Substitutions in an antibody Fv against an SsgA family regulator

The target is an SsgA family regulator of sporulation and cell division from Actinomycetes. The site consists mostly of β-strands with some adjoining loops, and it mixes hydrophobic side chains with acidic residues and arginines.

Target sequence: MEAEYYSAVSEDGDRIEDPSEDALFMMIGDLDGTDNTFLAVRPAGGASGWSVSVTLLDGGRFEVVRRDTARDEHEVTVSASPNDIARELTIWLAARDTGAR

Starting Fv: VH: EVQLQESGPSLVKPSQTLSLTCSVTGDSITKGLWSWIRKFPGNKLEYMGYISSDGVTDYHPSLKSRISITRDTSKNQYYLQLNSVTTEDTATYYCARLSGDYWGQGTSVTVSS VL: DIVLTQSPATLSVTPGDSVSLSCRASQSVGSNFHWYQQKSHESPRLLIKYVSELESGIPSRFSGSGSGTDFTLSINSVETEDFGMYFCQQNMPFLATFGGGTKLEIK

Here is the predicted structure of the unmutated complex.
């Protein structure tokens, strides 16, 4: 059970190592308002200063929280589009990995 | 109806290992995140860590060097081990699945010589 | 590491008073922010999930508000059954943290 760059885990316990954009889209689509309400993406190895969460809100919108302490970034955004979220997250995550070894 | 029940010793000597069991009924521990949380004298809560449905764990940074959370899916139980305890580990220990707001009744553990 | 700071530590009120409890996060936590109640000899109980969503079975005198780093739990017309501890909590990522608690007690 080893991610090379990062892993995504949902509240229901599903885990995908180094998820593709499509995998993130599917995980976001699996969120519900009861027992699987959010997912998080974390760096491999666990010691990095960044993380992401995606939370399903009432009304079918999603809240995305991005943190990166190395870049002093703390952003909260809201979107109704799992496709847009998955694409934007994939770009954001790629910017984290290009700085890693 | 998910139910959680803690069990284990109420008294542990300093430097020993505290071992607790959470027995789960009403749902399988192979789904969800299963947590240990403790309440200190003075009513402070500390989230200790969790074990996921696939057996992966994550722990509070202050506990990482001495905590272990494990499970036995055939018994539908998960476990806390806390090594090298001191009197500062005296607390009420809860097992919980925060998703759905399911908590055990808590078990009081005193660390004393 | 996200720190949740609750204030005040103790709030002494007469039944019928309306009160507000404050929780401040050291970093923006979004909406994955919750309030718990713990009465004497009981396990914690979820009151408010996702900042403002009232949990099933919780009286409507409880409400939550806030965003970013500042959050408030309000109790309109406190009843005797409401005395006890109140904790804010966030779980982002999945390692939850709790605030230090506010004790609501009878004046």
């Amino acid at each position: 059970m080893e991610a090379e760059y990062y892993s995504a885990v949902s509240e229901d316990g599903d885990r995908i190592e180094d998820p593709s954009e499509d995998a993130l889209f599917m995980m976001i689509g699996d969120l519900d308002g009861t027992d699987n309400t959010f997912l998080a993406v974390r760096p491999a190895g666990g010691a990095s200063g960044w993380s992401v969460s995606v939370t399903l809100l009432d009304g079918g919108r999603f809240e995305v929280v991005r943190r990166d302490t190395a870049r002093d970034e703390h952003e909260v955004t809201v979107s109704a589009s799992p496709n847009d979220i998955a694409r934007e997250l994939t770009i954001w995550l790629a910017a984290r990995d290009t700085g890693a070894r | 109806e998910v139910q959680l029940q803690e069990s284990g010793p109420s008294l542990v000597k300093p430097s020993q290992t505290l071992s607790l069991t959470c027995s789960v009924t009403g749902d399988s521990i192979t789904k969800g995140l299963w947590s240990w949380i403790r309440k200190f004298p003075g009513n402070k809560l500390e989230y200790m860590g969790y074990i996921s449905s696939d057996g992966v764990t994550d722990y509070h940074p202050s506990l990482k060097s001495r905590i272990s959370i494990t499970r036995d899916t055939s018994k539908n139980q998960y476990y806390l081990q806390l090594n090298s305890v001191t009197t500062e580990d005296t607390a009420t220990y809860y097992c919980a699945r925060l998703s759905g707001d399911y908590w055990g009744q808590g078990t009081s553990v005193t660390v004393s010589s | 590491d996200i720190v949740l700071t609750q204030s005040p530590a103790t709030l002494s009120v007469t039944p019928g008073d309306s009160v507000s409890l404050s929780c401040r996060a050291s970093q923006s936590v979004g909406s994955n922010f919750h309030w718990y109640q713990q009465k004497s000899h009981e396990s914690p109980r979820l009151l408010i999930k996702y900042v403002s969503e009232l949990e099933s079975g919780i009286p409507s005198r409880f409400s939550g508000s806030g965003s970013g780093t500042d959050f408030t739990l309000s109790i309109n017309s406190v009843e005797t059954e409401d005395f006890g501890m109140y904790f804010c909590q966030q779980n982002m990522p999945f390692l939850a943290t709790f605030g230090g608690g506010t004790k609501l007690e009878i004046k």

Numbering is sequential along each chain, and binder residues are labelled VH or VL. All structures and effects on binding described here are computed, and would take experiments to confirm.

1. VL P93G, in CDR-L3, has higher predicted affinity than the starting design and becomes the parent. The proline rests against target Arg42, which glycine hardly reaches. Backbone hydrogen bonds appear from VL Met92 to target Ser53 and from VL Ser28 to target His74, perhaps because a more flexible loop lets VL settle differently. In exchange, VH Ser99 loses its hydrogen bond to target Glu11, and VL Asn91 its packing with target Phe38.

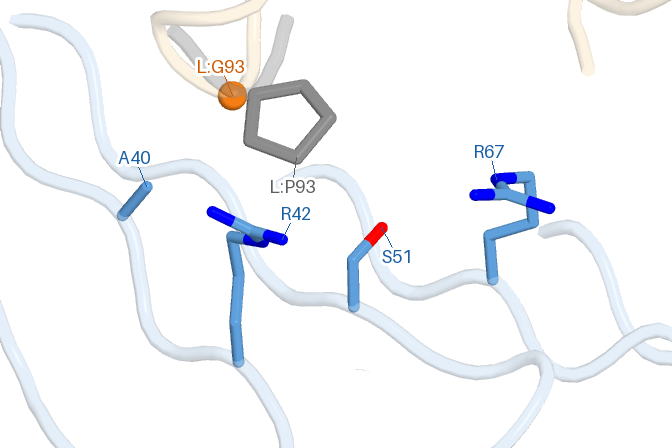
VL P93G near target Ala40, Arg42, Ser51 and Arg67, with the old side chain gray, the new one orange and target residues blue. In every panel, a dashed line is a polar contact in that particular model; the discussion ignores those that don't recur across predictions.

2. VL E53Q/L95N raises predicted affinity, and both substitutions are carried forward. In CDR-L2, VL Glu53 puts a negative charge near target Asp58, so a neutral glutamine plausibly relieves repulsion. At VL position 95, leucine and asparagine alike only graze target Arg42 in this comparison. VL Asn32 also gains packing against target Phe38. Charge relief is the simplest reading, but neither substitution is tested alone.

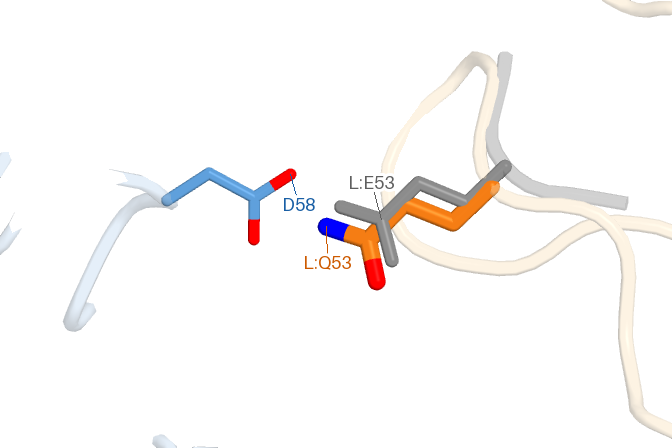
VL E53Q beside target Asp58.

3. With VL G30R/N91R, predicted affinity is far lower, and the parent stays. VL Gly30 in CDR-L1 lies just within reach of target Glu63 and Val65, while VL Asn91 in CDR-L3 brushes target Phe38. The mutant cannot be placed reliably on the target. There may be too little room for a long, charged side chain at one or both positions.

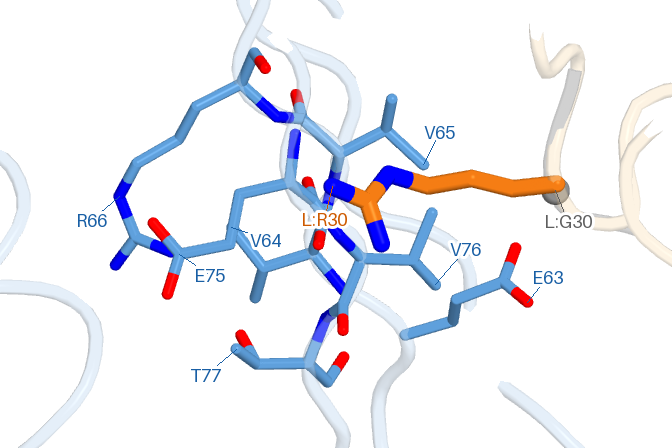
VL G30R laid onto the parent's pose, near target Glu63, Val65 and Val76.

4. VH D54Y lowers predicted affinity sharply and is dropped. This CDR-H2 aspartate forms a salt bridge with target Arg15. Tyrosine removes the charge and adds a bulky ring, and no dependable model of the complex results. Loss of the ion pair is a likely cause, though size could contribute.

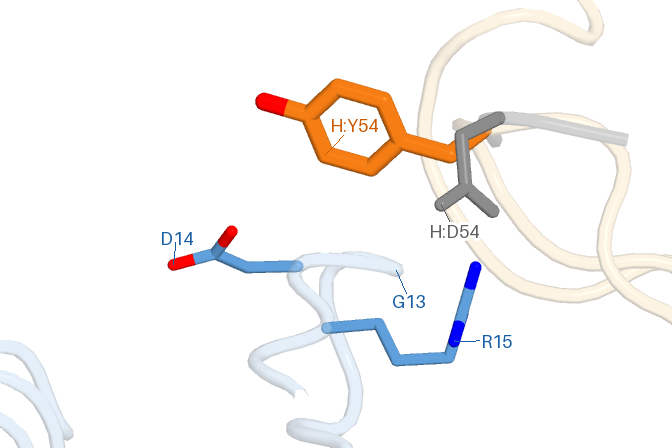
VH D54Y superimposed on the parent's pose, with target Gly13, Asp14 and Arg15.

5. VL N32Y/G93Q gives much lower predicted affinity and is not kept. In the parent, VL Asn32 of CDR-L1 lies against target Phe38, and the VL Gly93 backbone hydrogen-bonds to target Arg42. Both substitutions add bulk close to the target's strands, so crowding is plausible. The mutant's binding mode is uncertain, however, and the two effects cannot be separated.

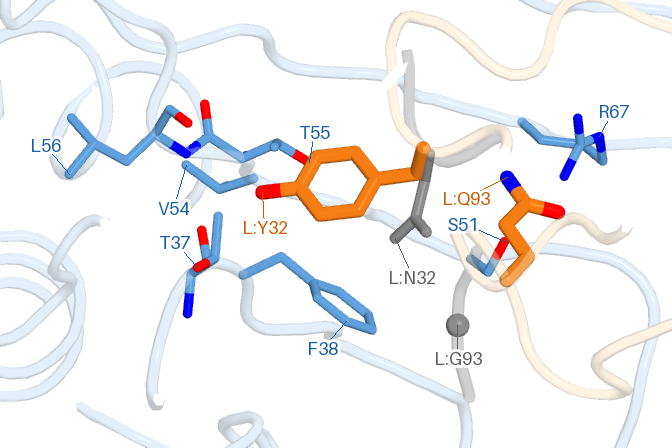
VL N32Y/G93Q laid onto the parent's pose, among target residues including Phe38, Ser51, Thr55 and Arg67.

6. Predicted affinity is higher for VL M92L, which becomes the new parent. The CDR-L3 methionine contacts target Ser53 and Val65. Leucine keeps only the Val65 contact, while target Ser53 gains a hydrogen bond with the VL Gly93 backbone. VL Asn32 loses its packing with target Phe38. The shorter, branched side chain may suit the hydrophobic valine while letting the neighbouring backbone approach the strand.

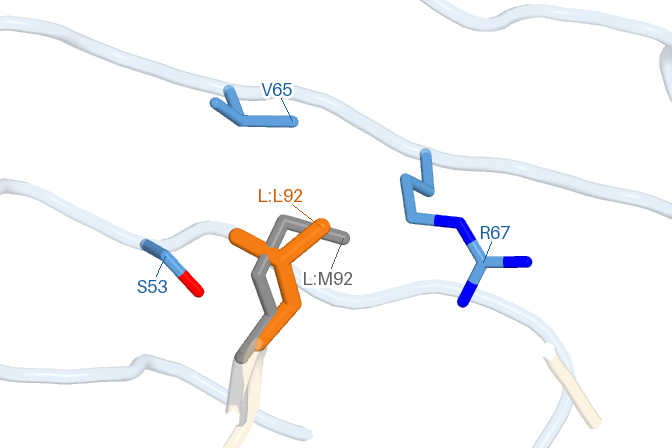
VL M92L with target Ser53, Val65 and Arg67.

7. VH S52W has far lower predicted affinity, leaving the parent in place. The CDR-H2 serine makes only glancing contact with target Gly13 and Arg15. Tryptophan reaches target Val9 and Arg42 and hydrogen-bonds to the backbone of target Ser10. However, VH Leu33 comes away from target Val9 and Gly13, and VL Asn95 loses the hydrogen bond it makes to target Arg42 in the current parent. The ring seems to gain its contacts by displacing more useful ones.

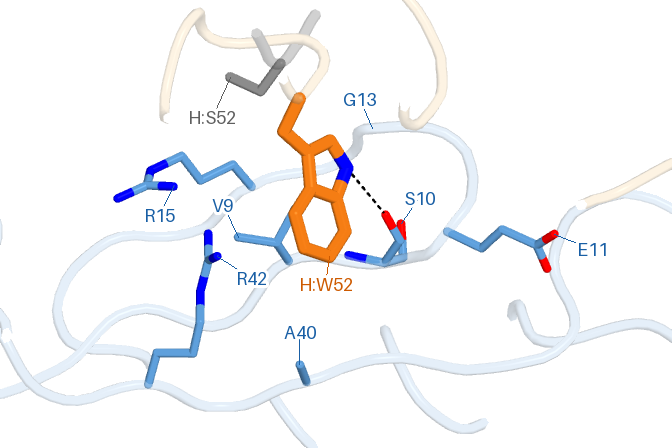
VH S52W amid target Val9, Ser10, Gly13, Arg15 and Arg42.

8. VL Y50L leaves predicted affinity about the same and is not adopted. The CDR-L2 tyrosine covers target Thr37 and Thr55, whereas leucine reaches only Thr55. VL Lys49 picks up hydrogen bonds to the backbone of target Gly33 and Thr34, and the bond from VL Asn95 to target Arg42 disappears. These changes may roughly cancel, and the aromatic ring appears dispensable.

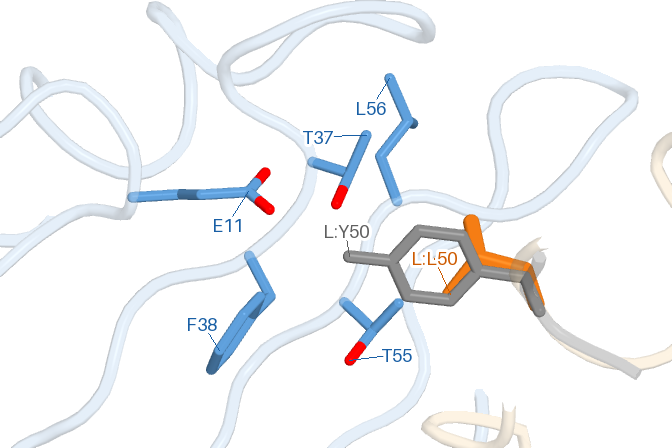
VL Y50L near target Thr37, Phe38 and Thr55.

9. For VL S31N/N95T, predicted affinity falls steeply, and the parent is retained. VL Ser31 in CDR-L1 hydrogen-bonds to target Glu63 through both backbone and side chain, and VL Asn95 bonds to target Arg42. The replacements are still polar, yet the mutant has no well-defined position on the target. One or both sites may depend on the exact reach of the side chain.

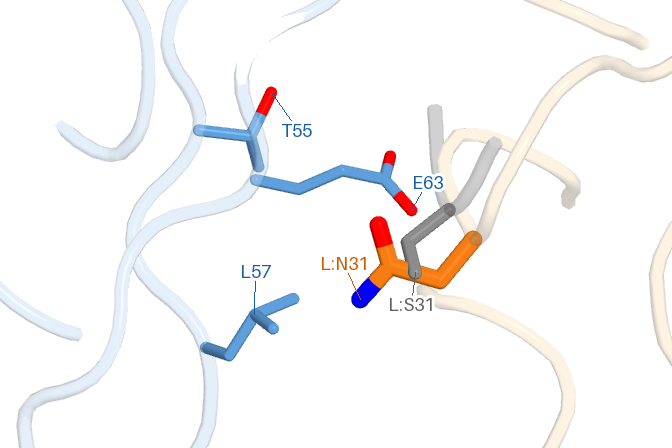
VL S31N with target Thr55, Leu57 and Glu63.

10. VH D58N is much lower in predicted affinity and is discarded. The aspartate, in CDR-H2, forms a salt bridge with target Arg42. Asparagine has nearly the same shape but is neutral, and the modelled complex becomes unreliable. So large an effect from so small a change suggests that the charge itself matters.

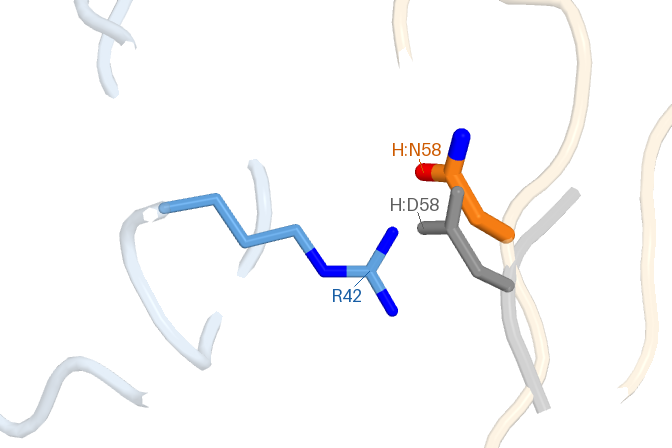
VH D58N beside target Arg42.

11. Predicted affinity is essentially unchanged by VH S52A/VL V51I, so the parent stands. Like serine, alanine at VH position 52 only skims target Gly13 and Arg15, and neither residue at VL position 51 in CDR-L2 holds a lasting target contact. VH Ser53 gains a backbone-to-backbone hydrogen bond with target Gly13. Taken with the tryptophan mutant, this suggests that small size matters more than the hydroxyl at VH position 52.

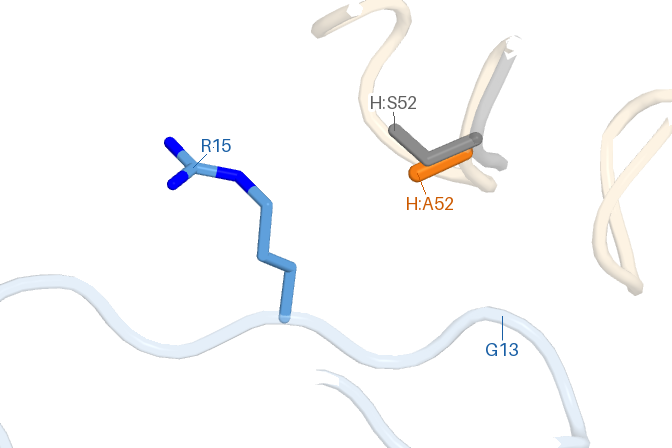
VH S52A near target Gly13 and Arg15.

12. VL N32Q lowers predicted affinity and is set aside. In this parent the asparagine lightly touches target Phe38, Thr55 and Glu63. Glutamine, one methylene longer, packs against Phe38 and hydrogen-bonds to Thr55, while VL Asn91 loses its own packing with Phe38. The two binder residues may compete for the ring, although the contacts do not fully explain the decline.

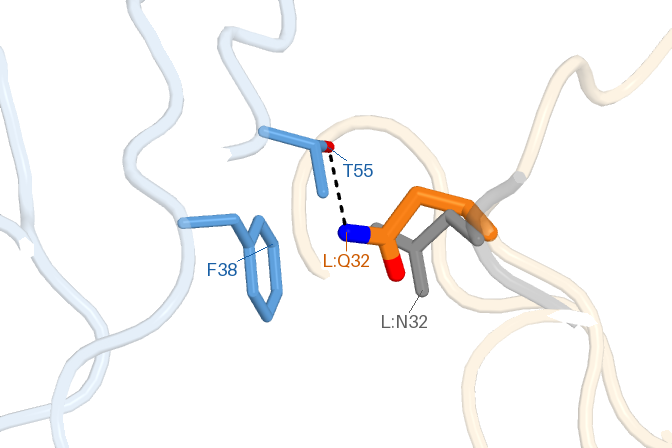
VL N32Q with target Phe38 and Thr55.

13. VL S28H/G93L has lower predicted affinity and is not carried forward. Histidine in CDR-L1 loses the backbone hydrogen bond that serine makes to target His74. Leucine trades glycine's backbone bond to target Ser53 for packing against target Arg42 and Ser51. VL Asn32 gains contacts with target Phe38 and Thr55, as does VL Leu92 with target Ser53. Against that, VH Leu33 leaves target Val9, VL Ile2 leaves target Arg67, and VL Gln27 loses its bond to target His74. The losses apparently outweigh the gains, and either substitution could be responsible.

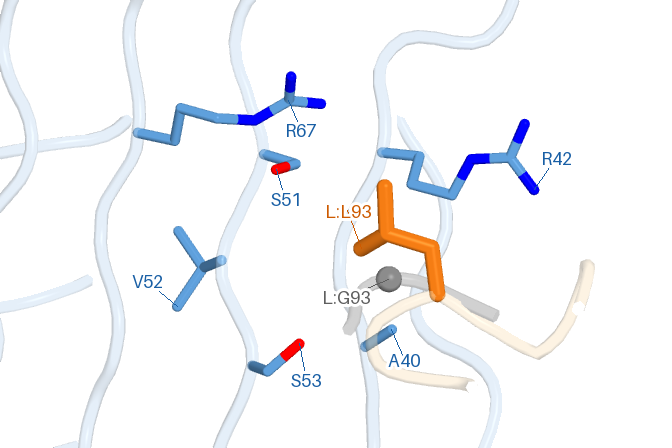
VL G93L near target Arg42, Ser51, Ser53 and Arg67.

14. VH D54S brings a large drop in predicted affinity and is rejected. The parent's aspartate both packs against target Arg15 and pairs with its charge, and with serine no convincing complex emerges. Since a small replacement fares poorly just as tyrosine does, the missing carboxylate is a better explanation than bulk.

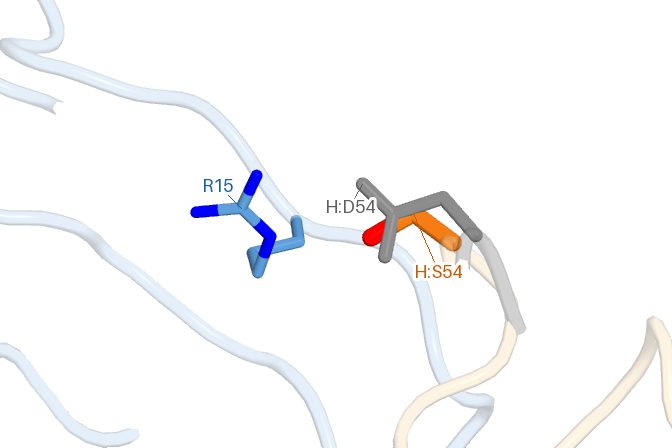
VH D54S laid onto the parent's pose, beside target Arg15.

15. With VH S99Y/VL S28Q, predicted affinity is far lower, and the parent is unchanged. VH Ser99 in CDR-H3 sits against target Glu11 and hydrogen-bonds to the backbone of target Asp35, whereas tyrosine finds no stable contact. VL Gln28 gives up the backbone bond to target His74 and merely grazes target Val65 and Val76. VL Ile2 and Gln27 lose their interactions with target Arg67, and VL Asn91 its packing with target Phe38. Both chains lose contacts, so neither substitution can be singled out.

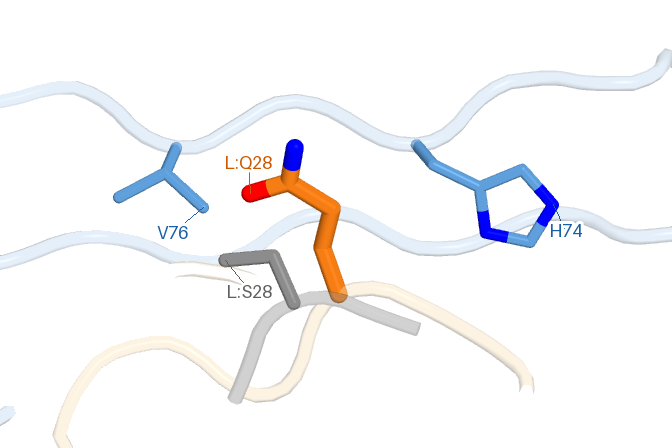
VL S28Q with target His74 and Val76.

The best design is mutant 6, which carries VL E53Q/M92L/P93G/L95N and an unchanged VH. Its predicted affinity is far higher than that of the starting Fv, and its interface is modelled with confidence.

Final Fv: VH: EVQLQESGPSLVKPSQTLSLTCSVTGDSITKGLWSWIRKFPGNKLEYMGYISSDGVTDYHPSLKSRISITRDTSKNQYYLQLNSVTTEDTATYYCARLSGDYWGQGTSVTVSS VL: DIVLTQSPATLSVTPGDSVSLSCRASQSVGSNFHWYQQKSHESPRLLIKYVSQLESGIPSRFSGSGSGTDFTLSINSVETEDFGMYFCQQNLGFNATFGGGTKLEIK

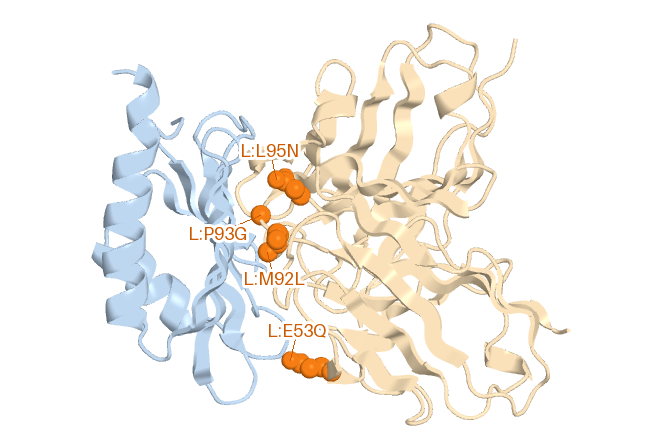
The whole final complex, with the target pale blue, the binder pale orange and the side chains that differ from the start as orange spheres.

Against this target, the predictions favor aspartates at VH positions 54 and 58, paired with target Arg15 and Arg42. In CDR-L3 they favor leucine at VL position 92 against target Val65, followed by a glycine whose backbone bonds to target Ser53. Neutral VL Gln53 near target Asp58 and VL Asn95 at target Arg42 are favored as a pair. VL Phe94 spans target Val9 to Glu11 and Phe38 to Ala40 and looks like the central hydrophobic anchor, though it is never varied.

The models also favor a small residue at VH position 52, asparagine at VL position 32 and, on the evidence of double mutants only, hydrogen-bonding serines at VL positions 28 and 31 and VH position 99. They argue against removing either salt bridge or enlarging these small residues, even when a bigger side chain makes new contacts of its own.